# A helical minibinder against a Flavobacterium LprI domain

A tryptophan on a loop marks this site, beside a helical surface rich in tyrosines and other nonpolar side chains. It belongs to the target, a lysozyme inhibitor LprI N-terminal domain-containing protein from Flavobacterium, and the binder facing it has 79 residues. All structures and binding effects described here are computed predictions, and none is an experimental measurement.

Target sequence: MNLKMMLLLIFPLASCLAQEINVRYQDSLVLLEKDLVKCIKEHSDNELDCRMEYYHALQYYEKEVYYAVSKIRDKTNTKAQTDEFIKAEVKWKDSSYWYLAKIMKEFQKTHPGKFVWTKGPGIKADARMFYQKNAQYFKDRINYLLSLVKS

Starting binder: MKYDVKNMSPEEVKEAVKELKKKVEELKAKGVEKLPKEEPRKVIKELVDVKDQIVEEDINDAKLIHQLRWMIAYLLPYE

In silico complex, binder last:
């Protein structure tokens, strides 16, 4: 078996792993969305807790997707490309806190001195928006990371 | 680092978060916008460190992690 034939055999295996990761995490996102919808439907007075749990789960999924994508890319990336990918993740995590600060400021403009987990009249719609924006920010990152290994 | 979540009980982790919340309330009481930037920066680093360790240890306490992220975001504009 010559070097070209060995490379051809290795390439299909890497493509299968990338496809498996994409299917696994896309399916996980669909299930998480269904869990959110079910939670809200069953407990409308707990909607904000449901959205907090959904946002929390997306945070863990982003971490898991990052590691899975890193592992696949490390098989073909140079050391410099690997270091650049790590640096990009660190930069994105920092940006996520600035985004959180931005939407927190938006929430506190209408609800000074209050927290999004405060229960009471007049908060629910604005807290829903806060959680929806945060969840979407993490979903967009997860989908971007998965796109990097989509073949 | 000041906190080593891997070697802490659940009660010790909650107490550490309580200590950090107290530090944030102290900055707030002094008027965080009036303080040298080093003061909120130090507390942000401690908050991020504890939050990252909680996540790494798979401590599934959504409320606790959310409160830590909120406090980080609260201080972030002042560093």
């Amino acid at each position: 078996m010559n070097l070209k034939m060995m490379l051809l055999l290795i390439f299909p295996l890497a493509s299968c792993l990338a496809q498996e990761i994409n299917v696994r995490y896309q399916d996980s996102l669909v299930l998480l969305e269904k869990d959110l919808v079910k939670c809200i439907k069953e407990h409308s007075d707990n909607e904000l807790d449901c959205r907090m749990e959904y946002y929390h789960a997306l945070q863990y999924y982003e971490k898991e997707v990052y590691y899975a994508v890193s592992k696949i890319r490390d098989k073909t990336n140079t050391k410099a490309q690997t270091d650049e990918f790590i640096k990009a993740e660190v930069k994105w995590k920092d940006s996520s806190y600035w985004y959180l600060a931005k939407i927190m400021k938006e929430f506190q403009k209408t609800h000074p001195g209050k927290f999004v987990w405060t229960k009471g009249p007049g908060i629910k719609a604005d807290a829903r928006m806060f959680y929806q924006k945060n969840a979407q920010y993490f979903k967009d990152r997860i989908n971007y990371l998965l796109s990097l290994v989509k073949s | 680092m000041k906190y080593d979540v891997k070697n802490m009980s659940p009660e010790e982790v909650k107490e550490a978060v309580k200590e950090l919340k107290k530090k944030v309330e102290e900055l707030k009481a002094k008027g965080v916008e009036k303080l040298p930037k080093e003061e909120p920066r130090k507390v942000i680093k401690e908050l991020v460190d504890v939050k990252d360790q909680i996540v790494e240890e798979d401590i599934n306490d959504a409320k606790l992690i959310h409160q830590l992220r909120w406090m980080i975001a609260y201080l972030l504009p002042y560093e």

That tryptophan is the target's Trp117. The binder meets the site mainly through its third helix, with His66, Gln67 and Trp70 against Trp117. The beginning of this helix lies by target Met52 and His56, and its far end by target Tyr97 and Trp98. Each variant is built on, and compared with, the best design so far, which we call the reference.

## The contact face of helix 3

E56D/Q67L/L76I against the reference is roughly a tie in predicted binding. Binder Asp56 only grazes target Lys63, as the glutamate did, and Leu67 takes over the glutamine's place on target Trp117. Binder Ile76 keeps the leucine's contacts with target Tyr97 and Trp98 and adds Ala101. New contacts appear on helix 2, including a salt bridge from binder Asp52 to target Lys93, but bring no net gain. The starting design remains the reference.

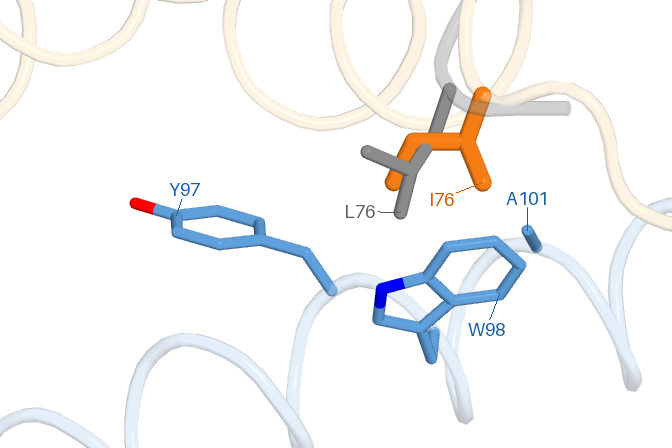
L76I beside target Tyr97, Trp98 and Ala101, with the old side chain gray, the new one orange and target residues blue. Here and below, any dashes link polar atoms that lie close in one sampled model; the text goes by what most predictions agree on, which may be fewer bonds.

The A73M/Y74L/L76F binder is predicted to underperform the reference by a wide margin. In the reference, binder Ala73 sits against target Leu100 and Ala101, Tyr74 brushes target Met104, and Leu76 rests on target Tyr97 and Trp98. The variant cannot be placed reliably on the target. A methionine may be too large for the alanine's space, though any of the three mutations could be responsible.

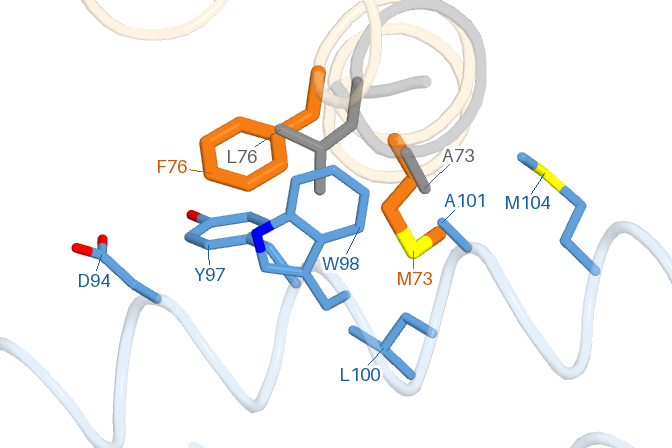
A73M and L76F, with target Tyr97, Trp98, Leu100, Ala101 and Met104.

With H66N/W70F/E79Q, the models suggest the binder may well hold the target more avidly, and this becomes the reference. Binder Trp70 lay against target Met104, Gln108, Phe115, Val116, Trp117 and Phe130. Phe70 gives up Gln108 and Phe115 but reaches target Tyr55, Leu100 and Tyr131, as though the smaller ring settles better into this hydrophobic pocket. Binder Asn66 trades the histidine's contacts, including a hydrogen bond to target Tyr131, for packing against target Tyr55 and a hydrogen bond to Gln59.

Binder Gln79 only skims target Trp98, where the glutamate had no steady partner. Elsewhere, binder Lys28 gains a hydrogen bond to the backbone of target Gly113, and binder Tyr74 meets target Phe115. The mutations arrive together, so none can claim the gain alone.

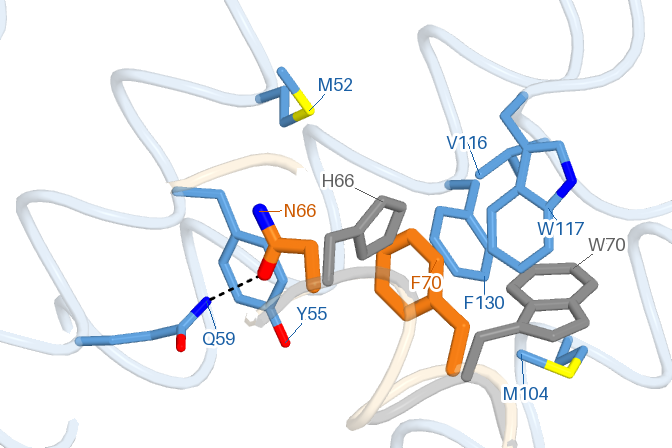
W70F and H66N among target Met52, Tyr55, Gln59, Met104, Trp117 and Phe130.

For Q67E, the direction of predicted binding is upward, and the mutation is carried forward into the reference. The glutamate lies against target Trp117 just as the glutamine did. Around it, binder Lys28, Asn66 and Met71 pick up packing with target Gly113, Met52 and Phe115, respectively, while binder Arg69 leaves target Phe138. The side chain changes charge with little change of shape, so the benefit may be electrostatic, but no salt bridge appears to explain it.

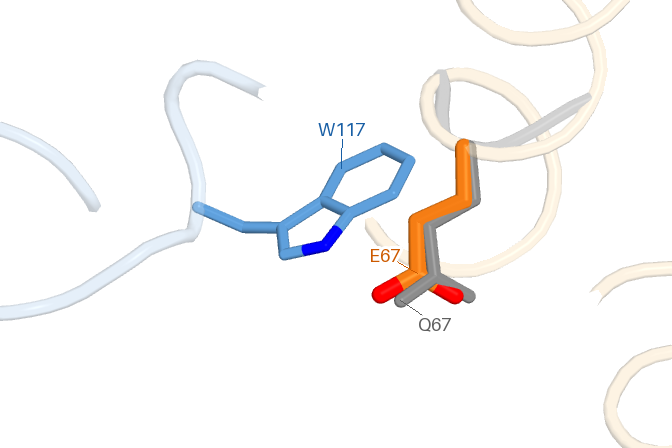
Q67E next to target Trp117.

Consider I65L/E67Y/L76K: relative to the reference, predicted affinity is lowered. Binder Leu65 and Tyr67 keep their predecessors' partners, target His56 and Trp117. Binder Lys76 stays on target Tyr97 and Trp98 and even adds a salt bridge to Asp94. However, binder Arg69 moves from target Gln59 toward Ser96, Leu100 and Phe138, and binder Met71 loses target Phe115. That rearrangement, or the removal of Glu67, may outweigh the new ion pair. The variant is set aside.

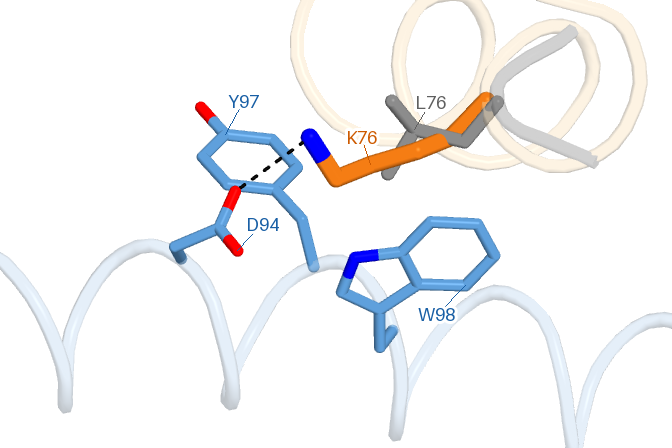
L76K with target Asp94, Tyr97 and Trp98.

## The aromatic pocket and its surroundings

Given F70A, the variant is expected to fall far short of the reference. Of the whole pocket that surrounded binder Phe70, the alanine reaches only target Trp117. A methyl group presumably leaves most of that space unfilled, and this single mutation is good evidence that the ring anchors the modelled interface.

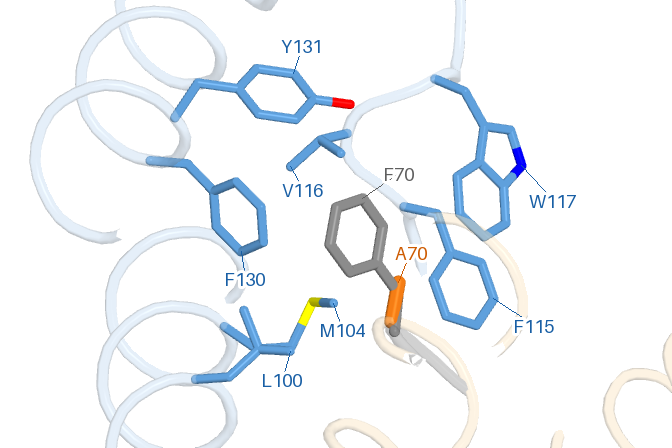
F70A among target Leu100, Met104, Val116, Trp117, Phe130 and Tyr131.

R69K against the reference gives a large predicted advantage to the reference. Binder Arg69 hydrogen-bonds to target Tyr55 and Gln59 and lies along Tyr97. Lysine retains the charge, the Gln59 bond and the packing, but loses the bond to Tyr55. The likely lesson is that the broad guanidinium group bridges partners that a lone amine does not span.

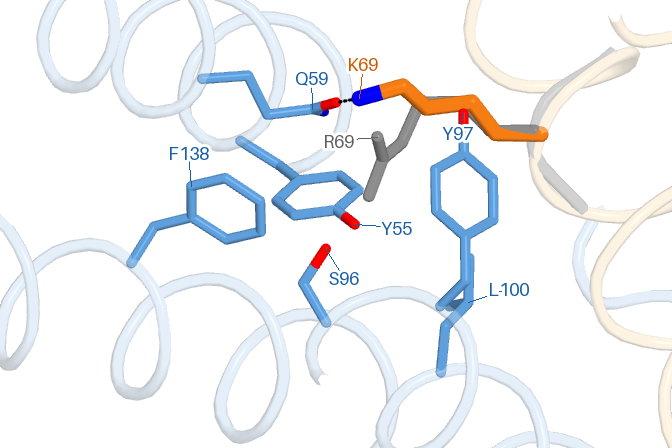
R69K with target Tyr55, Gln59, Tyr97 and their neighbours.

Assessed in the model, A62G/N66R/P77K badly underperforms the reference and yields no trustworthy bound arrangement. In the reference, binder Ala62 touches target His56, Asn66 bonds to target Gln59, and Pro77 rests on target Ala101. Glycine could loosen the helix, and the long cationic side chains could crowd places held by compact residues, but these effects cannot be separated here.

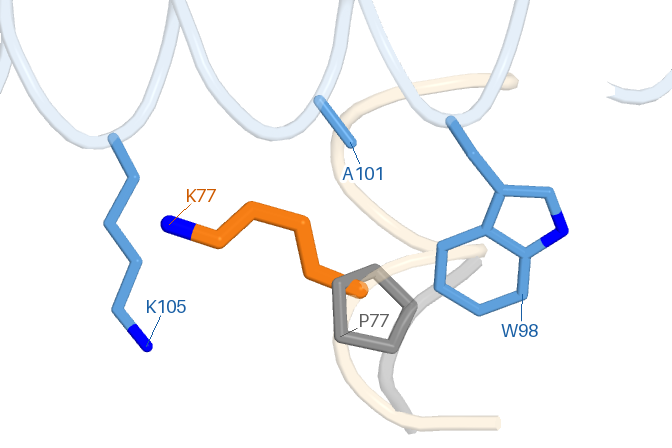
P77K, with the variant laid onto the earlier design's pose, near target Trp98, Ala101 and Lys105.

With A73E, the binder may well bind far less avidly, according to the prediction. Binder Ala73 fitted against target Leu100 and Ala101, whereas the glutamate ends up by target Met104, Trp117 and Phe130 in a shifted pose. The hydrogen bonds from binder Lys28 to target Gly113 and from binder Asn60 to target His56 are lost. The original nonpolar spot probably has neither room for a carboxylate nor a partner for its charge.

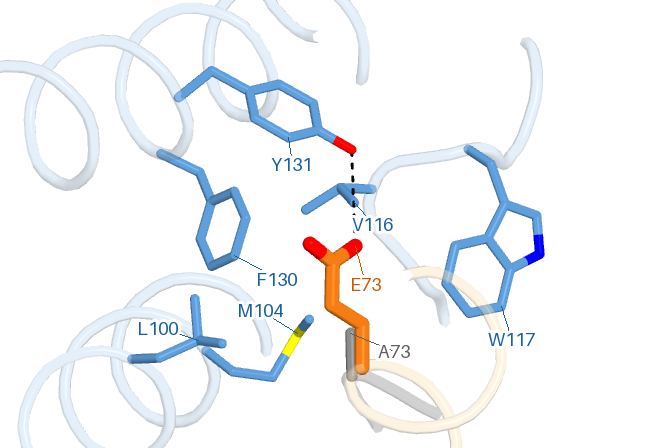
A73E, with the old binder laid onto the new pose, among target Leu100, Met104, Trp117 and Phe130.

For R69K/F70L/I72Y, predicted binding heads steeply downward. The binder adopts a different pose, in which neither Lys69 nor Leu70 holds a steady contact. Binder Tyr72 merely grazes target Met104, whereas Ile72 lay on target Tyr97. Since R69K is very costly alone, this variant says little about what the leucine or tyrosine would do separately.

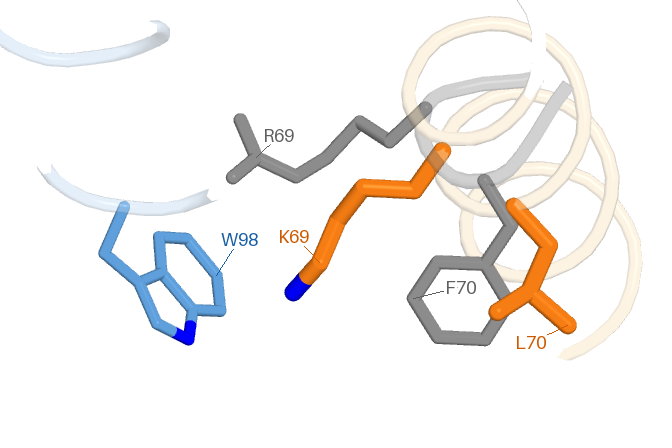
F70L and R69K, with the old binder laid onto the new pose and target Trp98 drawn.

Consider V24R/E25K/N66Y: computed affinity drops far below that of the reference, and no convincing complex emerges. Binder Val24 and Glu25, on helix 1, only brushed target Phe115, while Asn66 sat against target Met52 and Tyr55 and bonded to Gln59. A bulky tyrosine in that position is a plausible cause, although the added positive charge on helix 1 may also contribute.

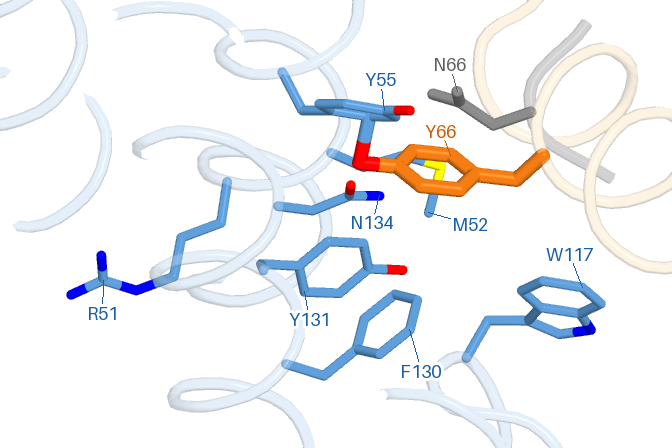
N66Y with target Met52, Tyr55, Trp117, Phe130 and Tyr131.

## The ends and flanks of helix 3

Given L76V, the variant is expected to bind less well than the reference. Binder Leu76 spans target Tyr97 and Trp98, but the shorter valine reaches only Trp98. Binder Arg69 also loses its hydrogen bond to target Gln59. Reach seems to matter more than branching, since isoleucine touched both rings in the earlier variant that tied.

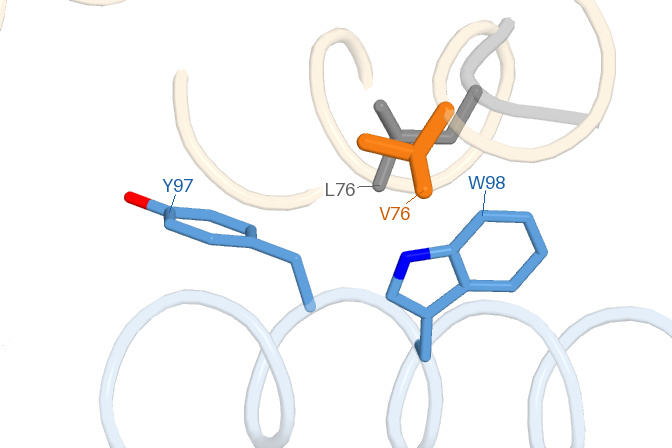
L76V beside target Tyr97 and Trp98.

Between A62Y and the reference, the predicted advantage goes heavily to the reference. At the beginning of helix 3, binder Ala62 touches target His56, and the tyrosine keeps that contact while adding target Met52 and Glu53. The contacts alone do not explain the loss. The ring may crowd the approach of the helix or screen Glu53 from water.

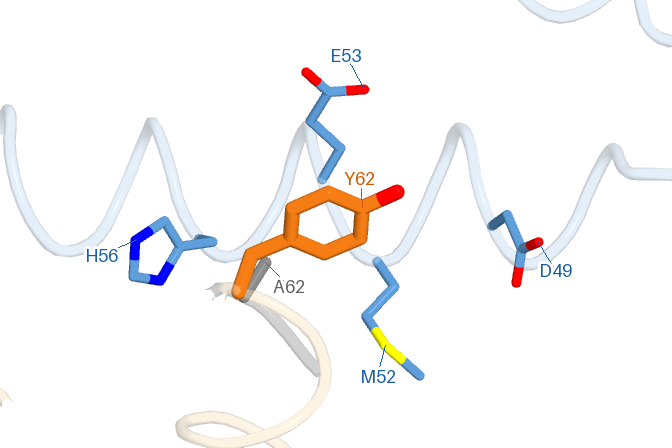
A62Y with target Asp49, Met52, Glu53 and His56.

The P77G binder, as modelled, greatly underperforms the reference. Binder Pro77 sits against target Ala101, while glycine makes only glancing contact with Ala101 and Lys105. Binder Tyr74 also comes off target Met104. The proline probably supplies both a small nonpolar surface and a backbone restraint at this end of the helix, and glycine offers neither.

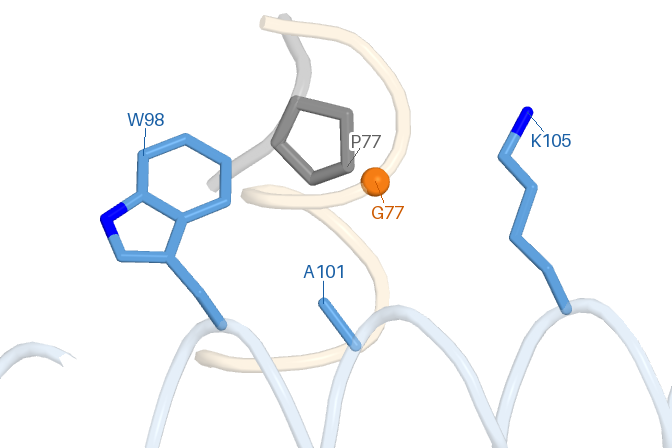
P77G near target Trp98, Ala101 and Lys105.

With R69M, the binder is predicted to hold the target much less avidly. Methionine lies against target Tyr55, Gln59 and Leu100 but makes none of the arginine's hydrogen bonds. The pose shifts, and binder Lys28 lets go of target Gly113. Taken with R69K, this suggests that neither a long nonpolar chain nor a positive charge is enough without arginine's hydrogen-bonding geometry.

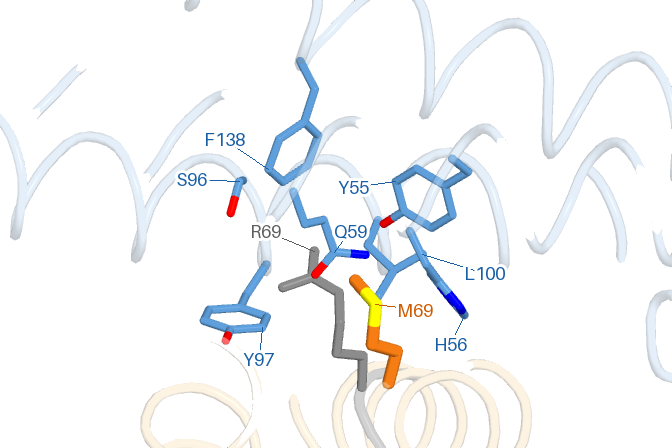
R69M among target Tyr55, Gln59, Tyr97 and Leu100.

For Y74I, the predicted direction is downward. Binder Tyr74 lies across target Met104, Gln108 and Phe115, and isoleucine exchanges Gln108 for Trp117. Binder Glu25 and Met71 gain contacts with the target loop, but binder Lys28 loses target Gly113 and binder Glu67 loses target Trp117. The tyrosine's longer, flat side chain may help keep the binder aligned with this loop.

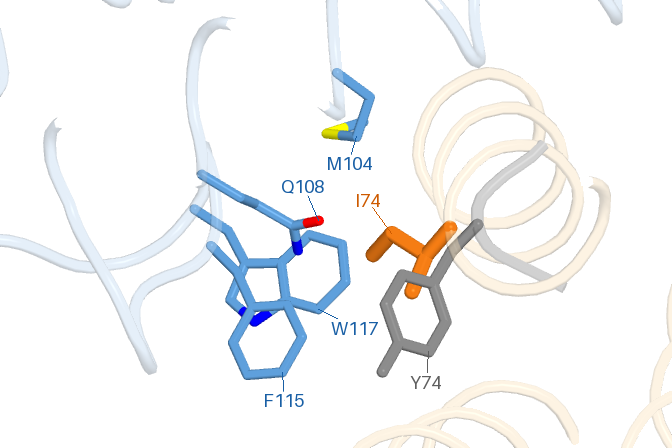
Y74I with target Met104, Gln108, Phe115 and Trp117.

## The interface as a whole

The best design overall carries H66N/Q67E/W70F/E79Q. It is predicted to bind far better than the starting design, with a confidently modelled interface.

Final binder: MKYDVKNMSPEEVKEAVKELKKKVEELKAKGVEKLPKEEPRKVIKELVDVKDQIVEEDINDAKLINELRFMIAYLLPYQ

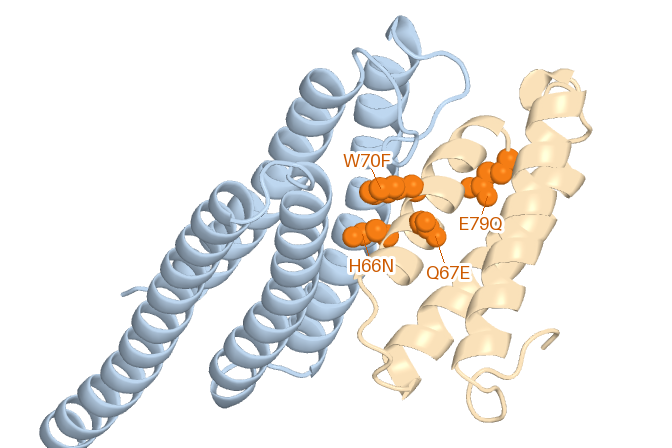
The whole final complex, with the target pale blue, the binder pale orange and the side chains that differ from the start as orange spheres.

The predictions favor a helix centred on binder Phe70 and Arg69. The phenyl ring fills the pocket around target Leu100, Met104, Trp117 and Phe130, and the guanidinium bridges target Tyr55 and Gln59. Beside them, glutamate is preferred to glutamine at binder position 67. A compact, polar asparagine suits position 66, though it was only tested alongside other mutations.

Further along the binder, the models favor alanine at 62 and 73, tyrosine at 74, proline at 77, and a leucine-sized hydrophobic residue at 76 that reaches both target Tyr97 and Trp98. They disfavor bulk at 62, a large or charged residue at 73, glycine at 77, emptying the pocket at 70, and replacing Arg69 even with lysine. An extra contact or salt bridge at the edge is no assurance of better predicted binding.